An isoleucine on a helix near the C-terminus marks this site on a DUF4176 domain-containing protein from Bacillota. Together with nearby leucines and a phenylalanine, it forms a hydrophobic patch beside a strand whose backbone is open to hydrogen bonding.

Target sequence: MEDFLPIGSVVLLKNANKKLMIYGRKQLQADTGRLWDYVGCLYPEGNISADYTYMFNHLDIAEVIFTGFKNEEEEKFQILLKSIVQKKPEESNG

Starting minibinder, 84 residues: SRIEELAEMMKNLAKHFPKAGKAMEELMKKYDGKSIKEIRKEFAGDDKELSKTLPWEEIQALRYLFMFYIVALILKKKEAEAAQ

Co-folded model of the target and the binder:
């Protein structure tokens, strides 16, 4: 994946018809330690409660409806986002 | 384990943001033995102080390192409780 979508982007996930707005990126799910590309809230409701917080990966996105604001700060923040990698299980073939 | 994966993620992030990495190491020593609730309270103050001296990019990385540290503590607590 080249760049992450900026916060404020509005997307539809595969097999879903409710829009989400991205407001977090490269965050851990607290109870499992799993790393997710994105954290989203319901669009247009916003972050109304933790019960409607969704974690997903870029490959889960079916459509990008709106790409959020990008400036030099966002471009530089991409470096941080790309440096966060969760190591896959090591393959046994050498 | 998941905890070892988090430690590796923290090391990799600290490699790219070495001032943040050093700051987080010092904070982890300061926070040793404290509850997660106490650590969150103290970090709010430590974040404010460090943001005065760390470059913009480093303080952002520090905030991610802190959250990785918190999740590692949560998972460690779950393991300890399951072993009892």
């Amino acid at each position: 994946m080249e760049d992450f979508l900026p916060i404020g982007s509005v997307v539809l996930l595969k097999n879903a018809n409710k829009k989400l707005m991205i407001y977090g990126r490269k965050q851990l799910q607290a109870d499992t330690g799993r790393l997710w590309d994105y954290v989203g809230c319901l669009y247009p409701e916003g972050n109304i409660s933790a019960d409607y917080t969704y974690m997903f990966n870029h490959l889960d996105i079916a459509e990008v409806i709106f790409t959020g604001f990008k400036n030099e700060e966002e471009e530089k923040f991409q470096i941080l986002l790309k440096s966060i990698v969760q190591k896959k299980p090591e393959e046994s073939n050498g | 384990s998941r905890i070892e994966e988090l430690a590796e993620m923290m090391k990799n992030l600290a490699k790219h943001f070495p001032k943040a990495g050093k700051a987080m190491e010092e904070l982890m020593k300061k926070y040793d033995g404290k509850s997660i609730k106490e650590i969150r309270k103290e970090f709010a103050g430590d974040d404010k102080e460090l943001s005065k001296t760390l470059p913009w990019e480093e303080i952002q990385a520090l905030r991610y390192l802190f959250m990785f540290y918190i999740v590692a503590l949560i998972l460690k607590k779950k393991e300890a409780e399951a072993a009892q």

The binder initially lays helices 1 and 4 across that isoleucine, target I84. Every structure here is predicted, and every judgment of binding is computed from those structures rather than measured. Each variant is built on the parent, the best design so far. Residues are the binder's unless marked as the target's.

The first variant is F17->M/Q60->M. Loop residue F17 rests on target L80, and Q60 in helix 4 on target F77. On assessment, the variant is predicted to underperform the parent. M60 keeps its partner, but M17 has no stable contact, and Y64 also leaves target L80. Poorer coverage of that leucine may be responsible.

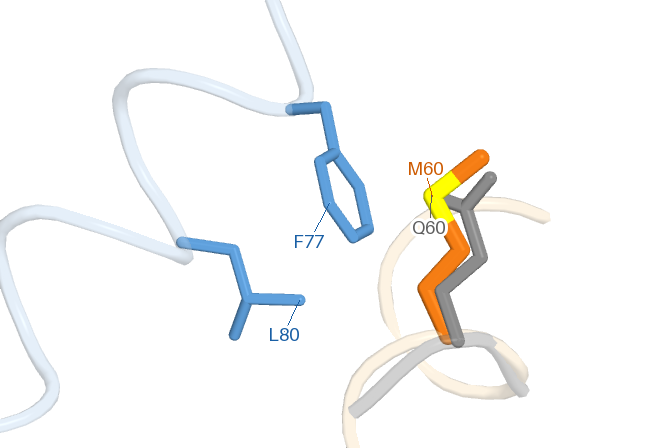
Q60->M beside target F77 and L80, with the old side chain gray, the new one orange and target residues blue. Each close-up shows one of several predicted models, with close polar atoms joined by dashes; the text counts only contacts that most of the models share.

L13->A/T53->K alters a helix 1 leucine lying against target I84 and a helix 3 threonine with no settled partner. If tested, it should come out ahead of the parent. A13 only grazes target S83 and K53 stays unengaged, while F17 gains target I79. Less bulk may let helix 1 settle, although the mutations are not separated. Both are carried forward.

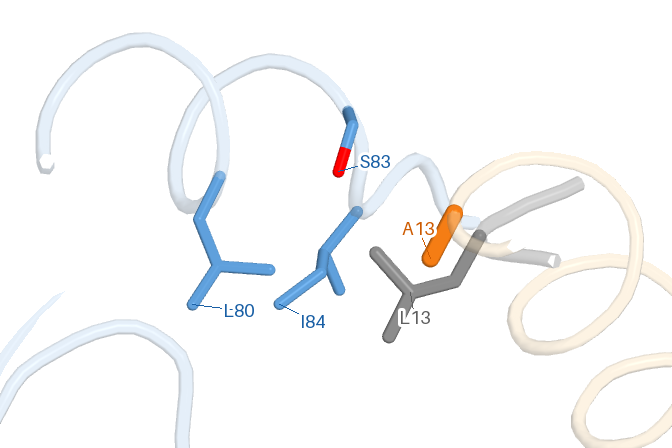
L13->A near target L80, S83 and I84.

In R2->W/Y64->H/F68->L, the original arginine touches target G33. On helix 4, Y64 bonds to the backbone of target R25 amid target K26, F77, L80 and I84, and F68 covers target L28 and I84. The variant looks like a better binder in the prediction. H64 adds a bond to the target K26 backbone, L68 retains its partners, and W2 adds target T32. Smaller central residues may fit the strand better, but credit cannot be divided. This becomes the parent.

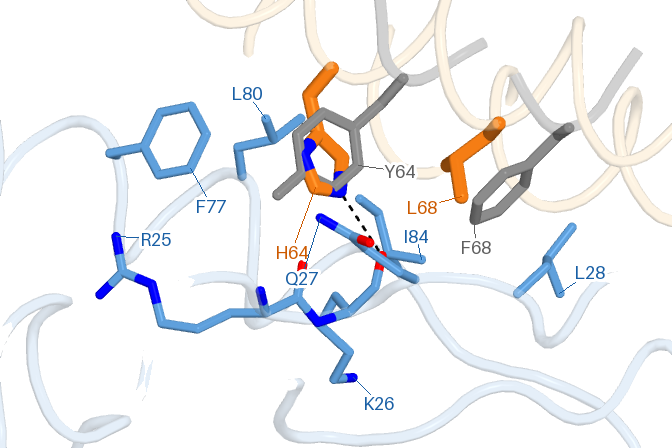
Y64->H/F68->L among target R25 to L28, F77, L80 and I84.

E8->Q neutralizes a helix 1 glutamate that brushes target K87. With it, the modelled binder appears to bind just as tightly. Q8 holds no lasting contact, suggesting that this charge contributes little here. The parent keeps E8.

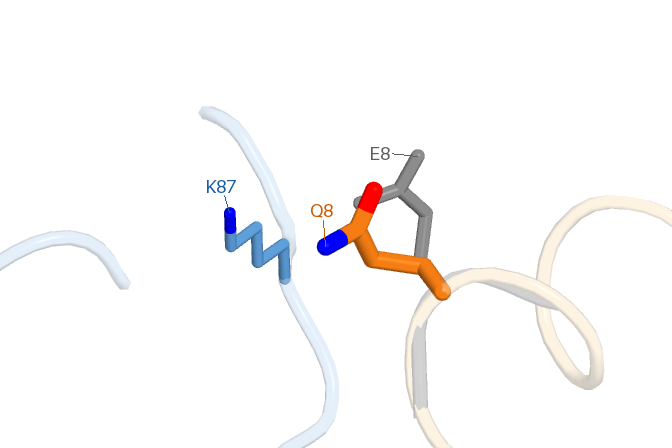
E8->Q beside target K87.

W56->L/A61->I/L68->M changes helix 4, where W56 lies across target E72, E73 and K76, A61 meets target L80, and L68 spans target L28 and I84. The computed assessment puts it far below the parent. I61 adds target F77, but L56 scarcely reaches target E73, M68 loses target L28, and H64 loses its bond to target R25. Altered side-chain shapes may displace the helix.

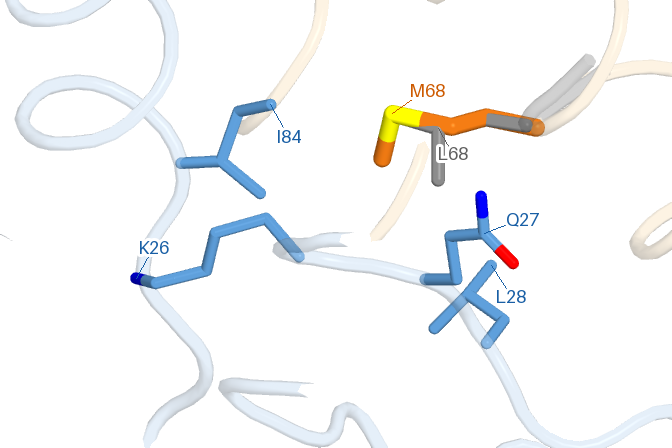
L68->M near target K26, Q27, L28 and I84.

E5->V/W56->F/V71->R replaces the tryptophan, a helix 1 glutamate bonded to target Q86, and a helix 4 valine against target L28 and A30. In a test, it is expected to finish far behind the parent. V5 disengages, F56 retains only target E73, and R71 only target L28. Losses spread along the interface probably add up.

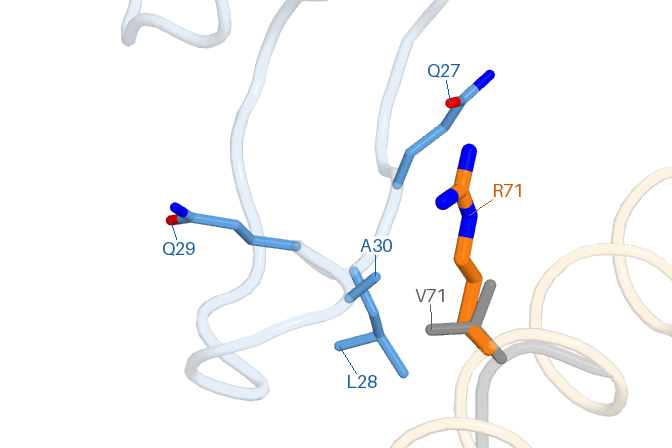
V71->R alongside target Q27 to A30.

E5->N/A13->G/Q60->F again replaces the partner of target Q86, along with A13, which skims target L80 and S83, and Q60, now hydrogen-bonded to target E73. The modelled variant looks like a much worse binder. N5 and G13 make only glancing contacts, and F60 touches target F77 but cannot supply the bond. Lost polar pairing and glycine's weak helix preference may both contribute.

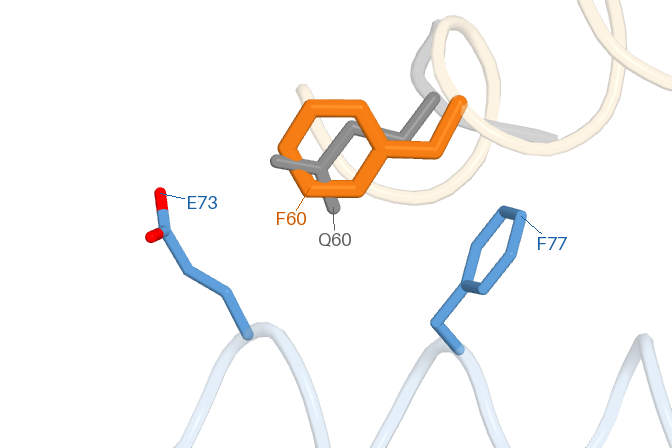
Q60->F beside target E73 and F77.

L68->I puts an isomer in place of the leucine against target L28 and I84. With this mutation, predicted binding is far weaker. I68 has the same partners, and Q60 loses its bond to target E73, which hardly explains so large a drop. The site may require leucine's particular shape.

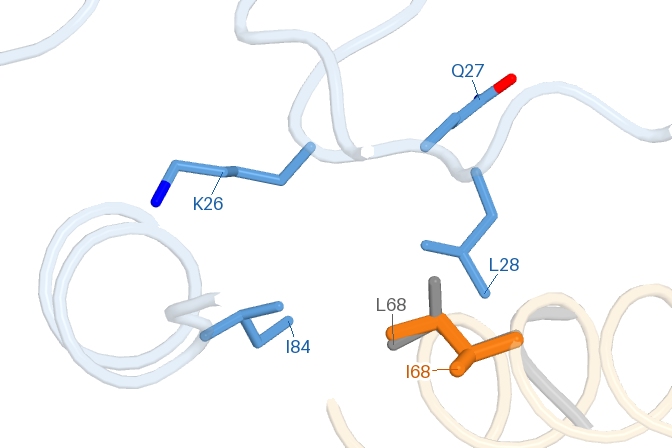
L68->I near target K26, Q27, L28 and I84.

E5->I/A13->N/K78->E alters the glutamate bonded to target Q86, the alanine near target L80, and a helix 4 lysine bonded to the target A30 backbone. Once assessed, it is predicted to underperform the parent badly. No reliable binding arrangement emerges, so contacts cannot explain the result.

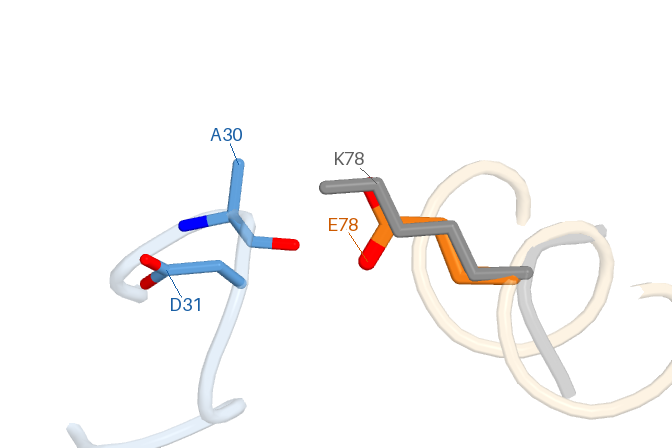
K78->E, laid onto the parent's pose, near target A30 and D31.

W56->D/E57->R/L75->F changes helix 4 at the tryptophan over target E72, E73 and K76, a glutamate grazing target K76, and a leucine against target A30, D31 and G33. If tested, it should trail the parent. F75 adds target T32 and K78 forms a salt bridge with target D31, but D56 sits near the like-charged target E73. Repulsion and lost ring packing may outweigh the gains.

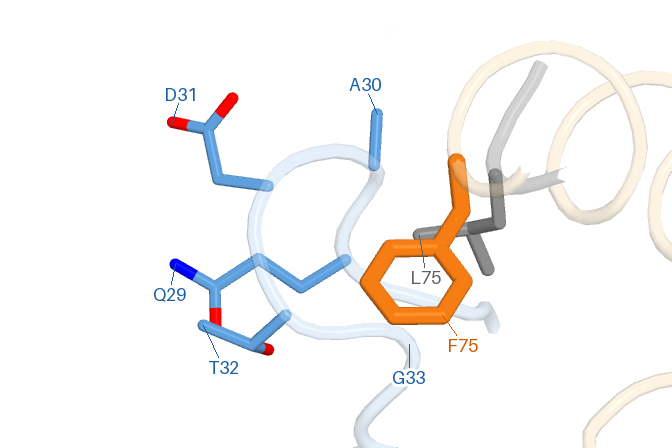
L75->F beside target Q29 to G33.

V71->Q exchanges the valine on target L28 and A30 for a longer, polar residue. The variant looks like a better binder than the parent in the model. Q71 lies against target Q27 and L28, hydrogen-bonding to the former and to the latter's backbone. Its amide, both donor and acceptor, plausibly suits the strand as valine and arginine do not. Q71 is carried forward.

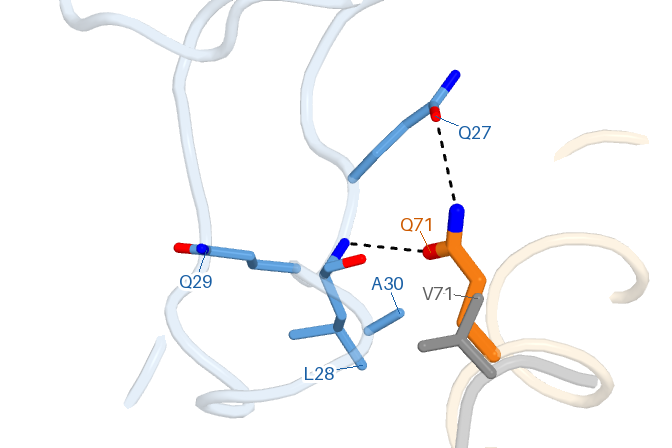
V71->Q alongside target Q27 to A30.

F17->Y/W56->E changes the rings covering target I79 and L80 and target E72, E73 and K76, respectively. With this pair, the modelled binder appears to bind less tightly. Y17 adds a bond to the target K76 backbone, and E57 forms a salt bridge with that lysine. However, E56 approaches target E73, suggesting the same penalty as with aspartate.

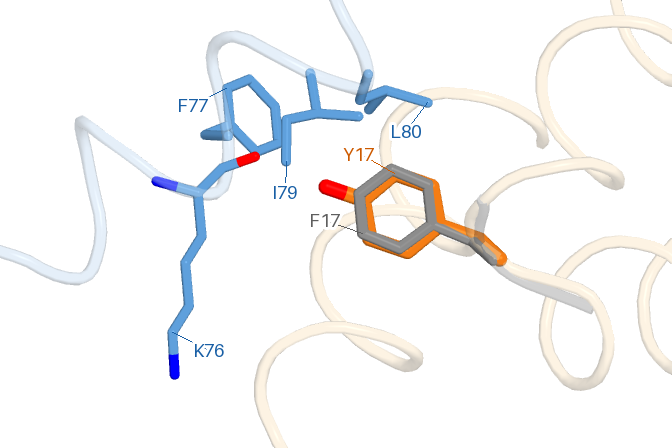
F17->Y near target K76, F77, I79 and L80.

M9->L replaces a helix 1 methionine nestled among target L35, I84 and Q86. Assessed computationally, it underperforms the parent by a wide margin. L9 touches target I84 and V85 instead. The shorter, branched side chain apparently lacks the reach to bridge the target's helix and strand.

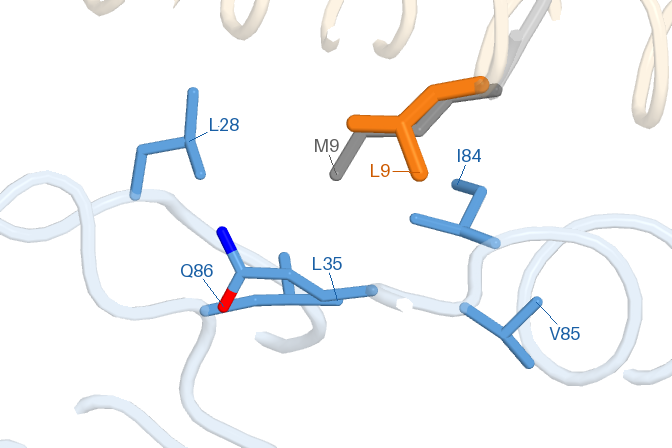
M9->L among target L28, L35 and I84 to Q86.

E8->I/H64->Q/L75->K changes a glutamate now salt-bridged to target K87, the histidine bonded to target R25 and K26, and the leucine on target L28, A30, D31 and G33. If tested, it should fall far behind the parent. I8 disengages, and K75 trades target L28 for T32. Q64 preserves the backbone bonds but loses packing against target K26 and I84, so those bonds alone may not suffice.

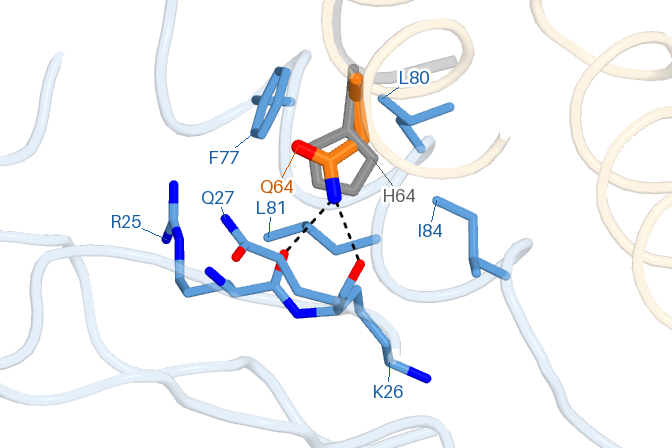
H64->Q among target R25 to Q27, F77, L80, L81 and I84.

M9->G removes the side chain spanning target L35, I84 and Q86. This variant looks like a far poorer binder in the prediction. G9 merely skims target S83 and V85, while E5 and Q60 lose their bonds to target Q86 and E73. An unfilled space and a more flexible helix are likely causes.

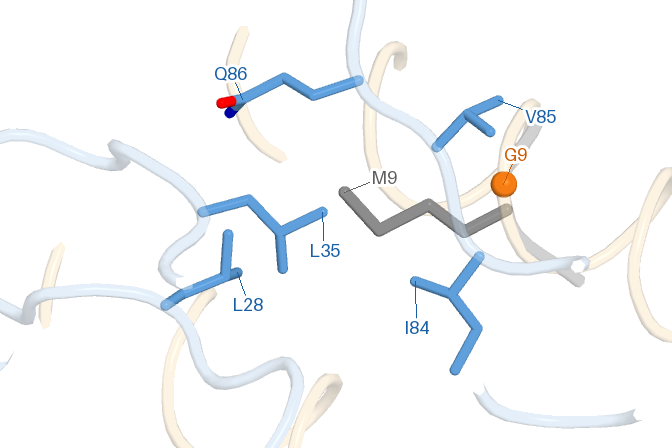
M9->G among target L28, L35 and I84 to Q86.

A13->E/F17->A alters the alanine close to target L80 and S83 and the ring on target I79 and L80. With both mutations, the binder is predicted to bind much less tightly. Its placement is too uncertain to assign contacts, though adding charge and removing a ring beside a hydrophobic surface could each be costly.

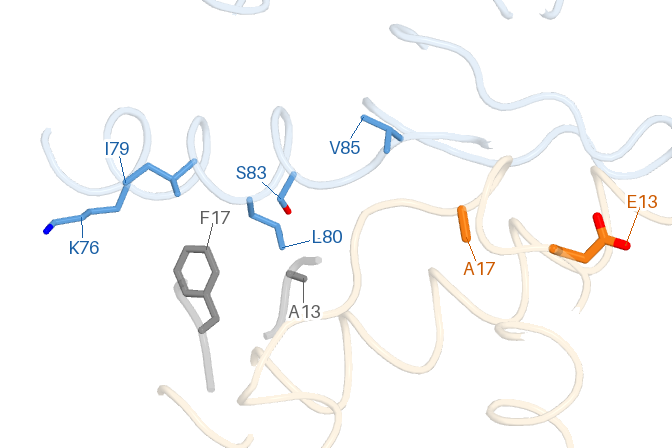
A13->E/F17->A, laid onto the parent's pose, near target K76, I79, L80, S83 and V85.

H64->Y/M67->Q restores tyrosine opposite target R25 and K26 and replaces a helix 4 methionine resting on target Q27. Assessment predicts that it greatly underperforms the parent. Y64 keeps the packing but drops the backbone bond to target R25, and Q67 hardly reaches target Q27. Either change could be responsible.

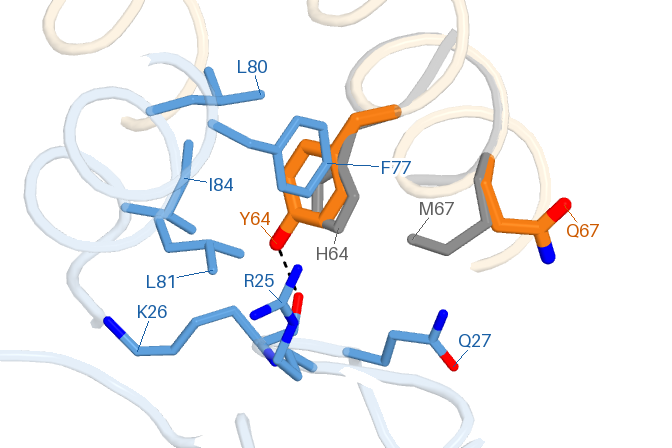
H64->Y/M67->Q among target R25 to Q27, F77, L80, L81 and I84.

W2->R/K19->E/H64->Y combines that reversion with changes to W2, on target G33, and K19, unengaged in helix 2. If tested, it should come out far behind the parent. R2 bonds to the target T32 backbone and E19 remains free, while Y64 loses target F77 and the bond to target R25. The recurring loss suggests that tyrosine fits this strand less well than histidine.

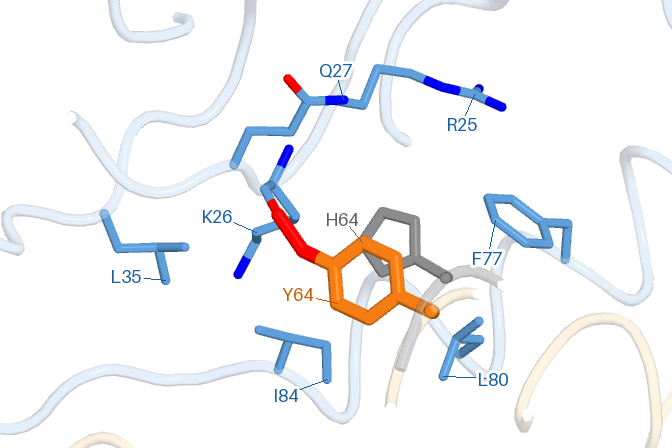
H64->Y among target R25 to Q27, L35, F77, L80 and I84.

H16->F swaps the helix 1 ring that leans on target I79. The modelled variant looks like neither a better nor a worse binder. F16 touches target I79 and S83, suggesting that either ring serves here. The parent keeps H16.

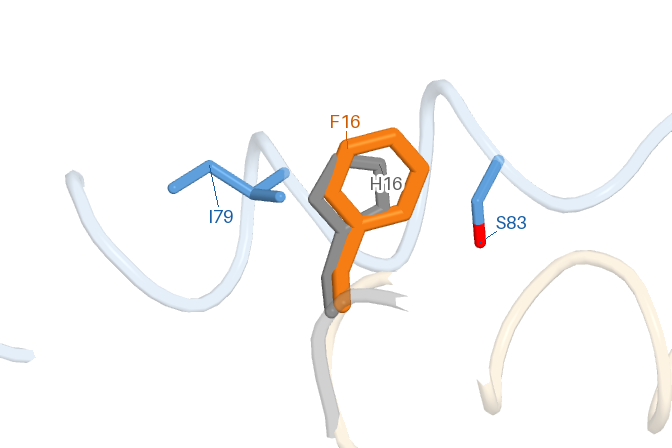
H16->F beside target I79 and S83.

The best design overall carries R2->W/L13->A/T53->K/Y64->H/F68->L/V71->Q. It is predicted to bind far better than the starting design, through a confidently modelled interface.

Final sequence: SWIEELAEMMKNAAKHFPKAGKAMEELMKKYDGKSIKEIRKEFAGDDKELSKKLPWEEIQALRHLFMLYIQALILKKKEAEAAQ

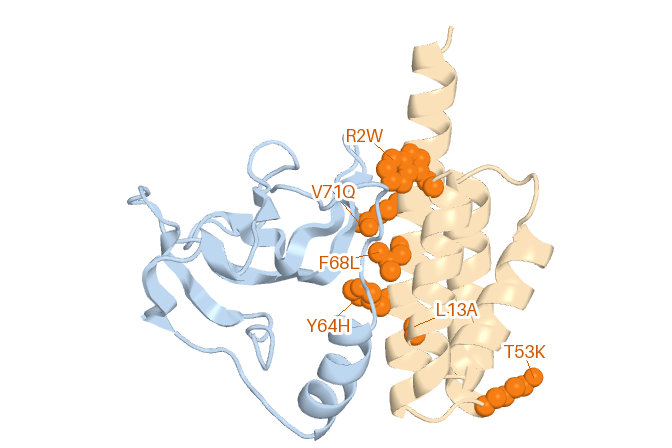
The final complex, with the target pale blue, the binder pale orange and side chains that differ from the start as orange spheres.

The predictions favor a binder that covers the hydrophobic patch while hydrogen-bonding to the adjacent strand. Single mutations give the clearest guidance: a long, unbranched methionine at 9 reaching target L35 and I84, leucine at 68 against target L28 and I84, and glutamine at 71 bonding to target Q27 and the L28 backbone. Combined mutations suggest, less firmly, histidine at 64 for both packing and bonds to the target R25 and K26 backbone, tryptophan at 56 across target E72, E73 and K76, and an aromatic ring at 17 over target I79 and L80. They also lean toward alanine at 13 and hydrogen-bonding residues at 5 and 60 for target Q86 and E73. Positions 8 and 16 tolerate the conservative changes tried. The predictions disfavor shortening residue 9, isoleucine at 68, and an acid at 56 beside target E73.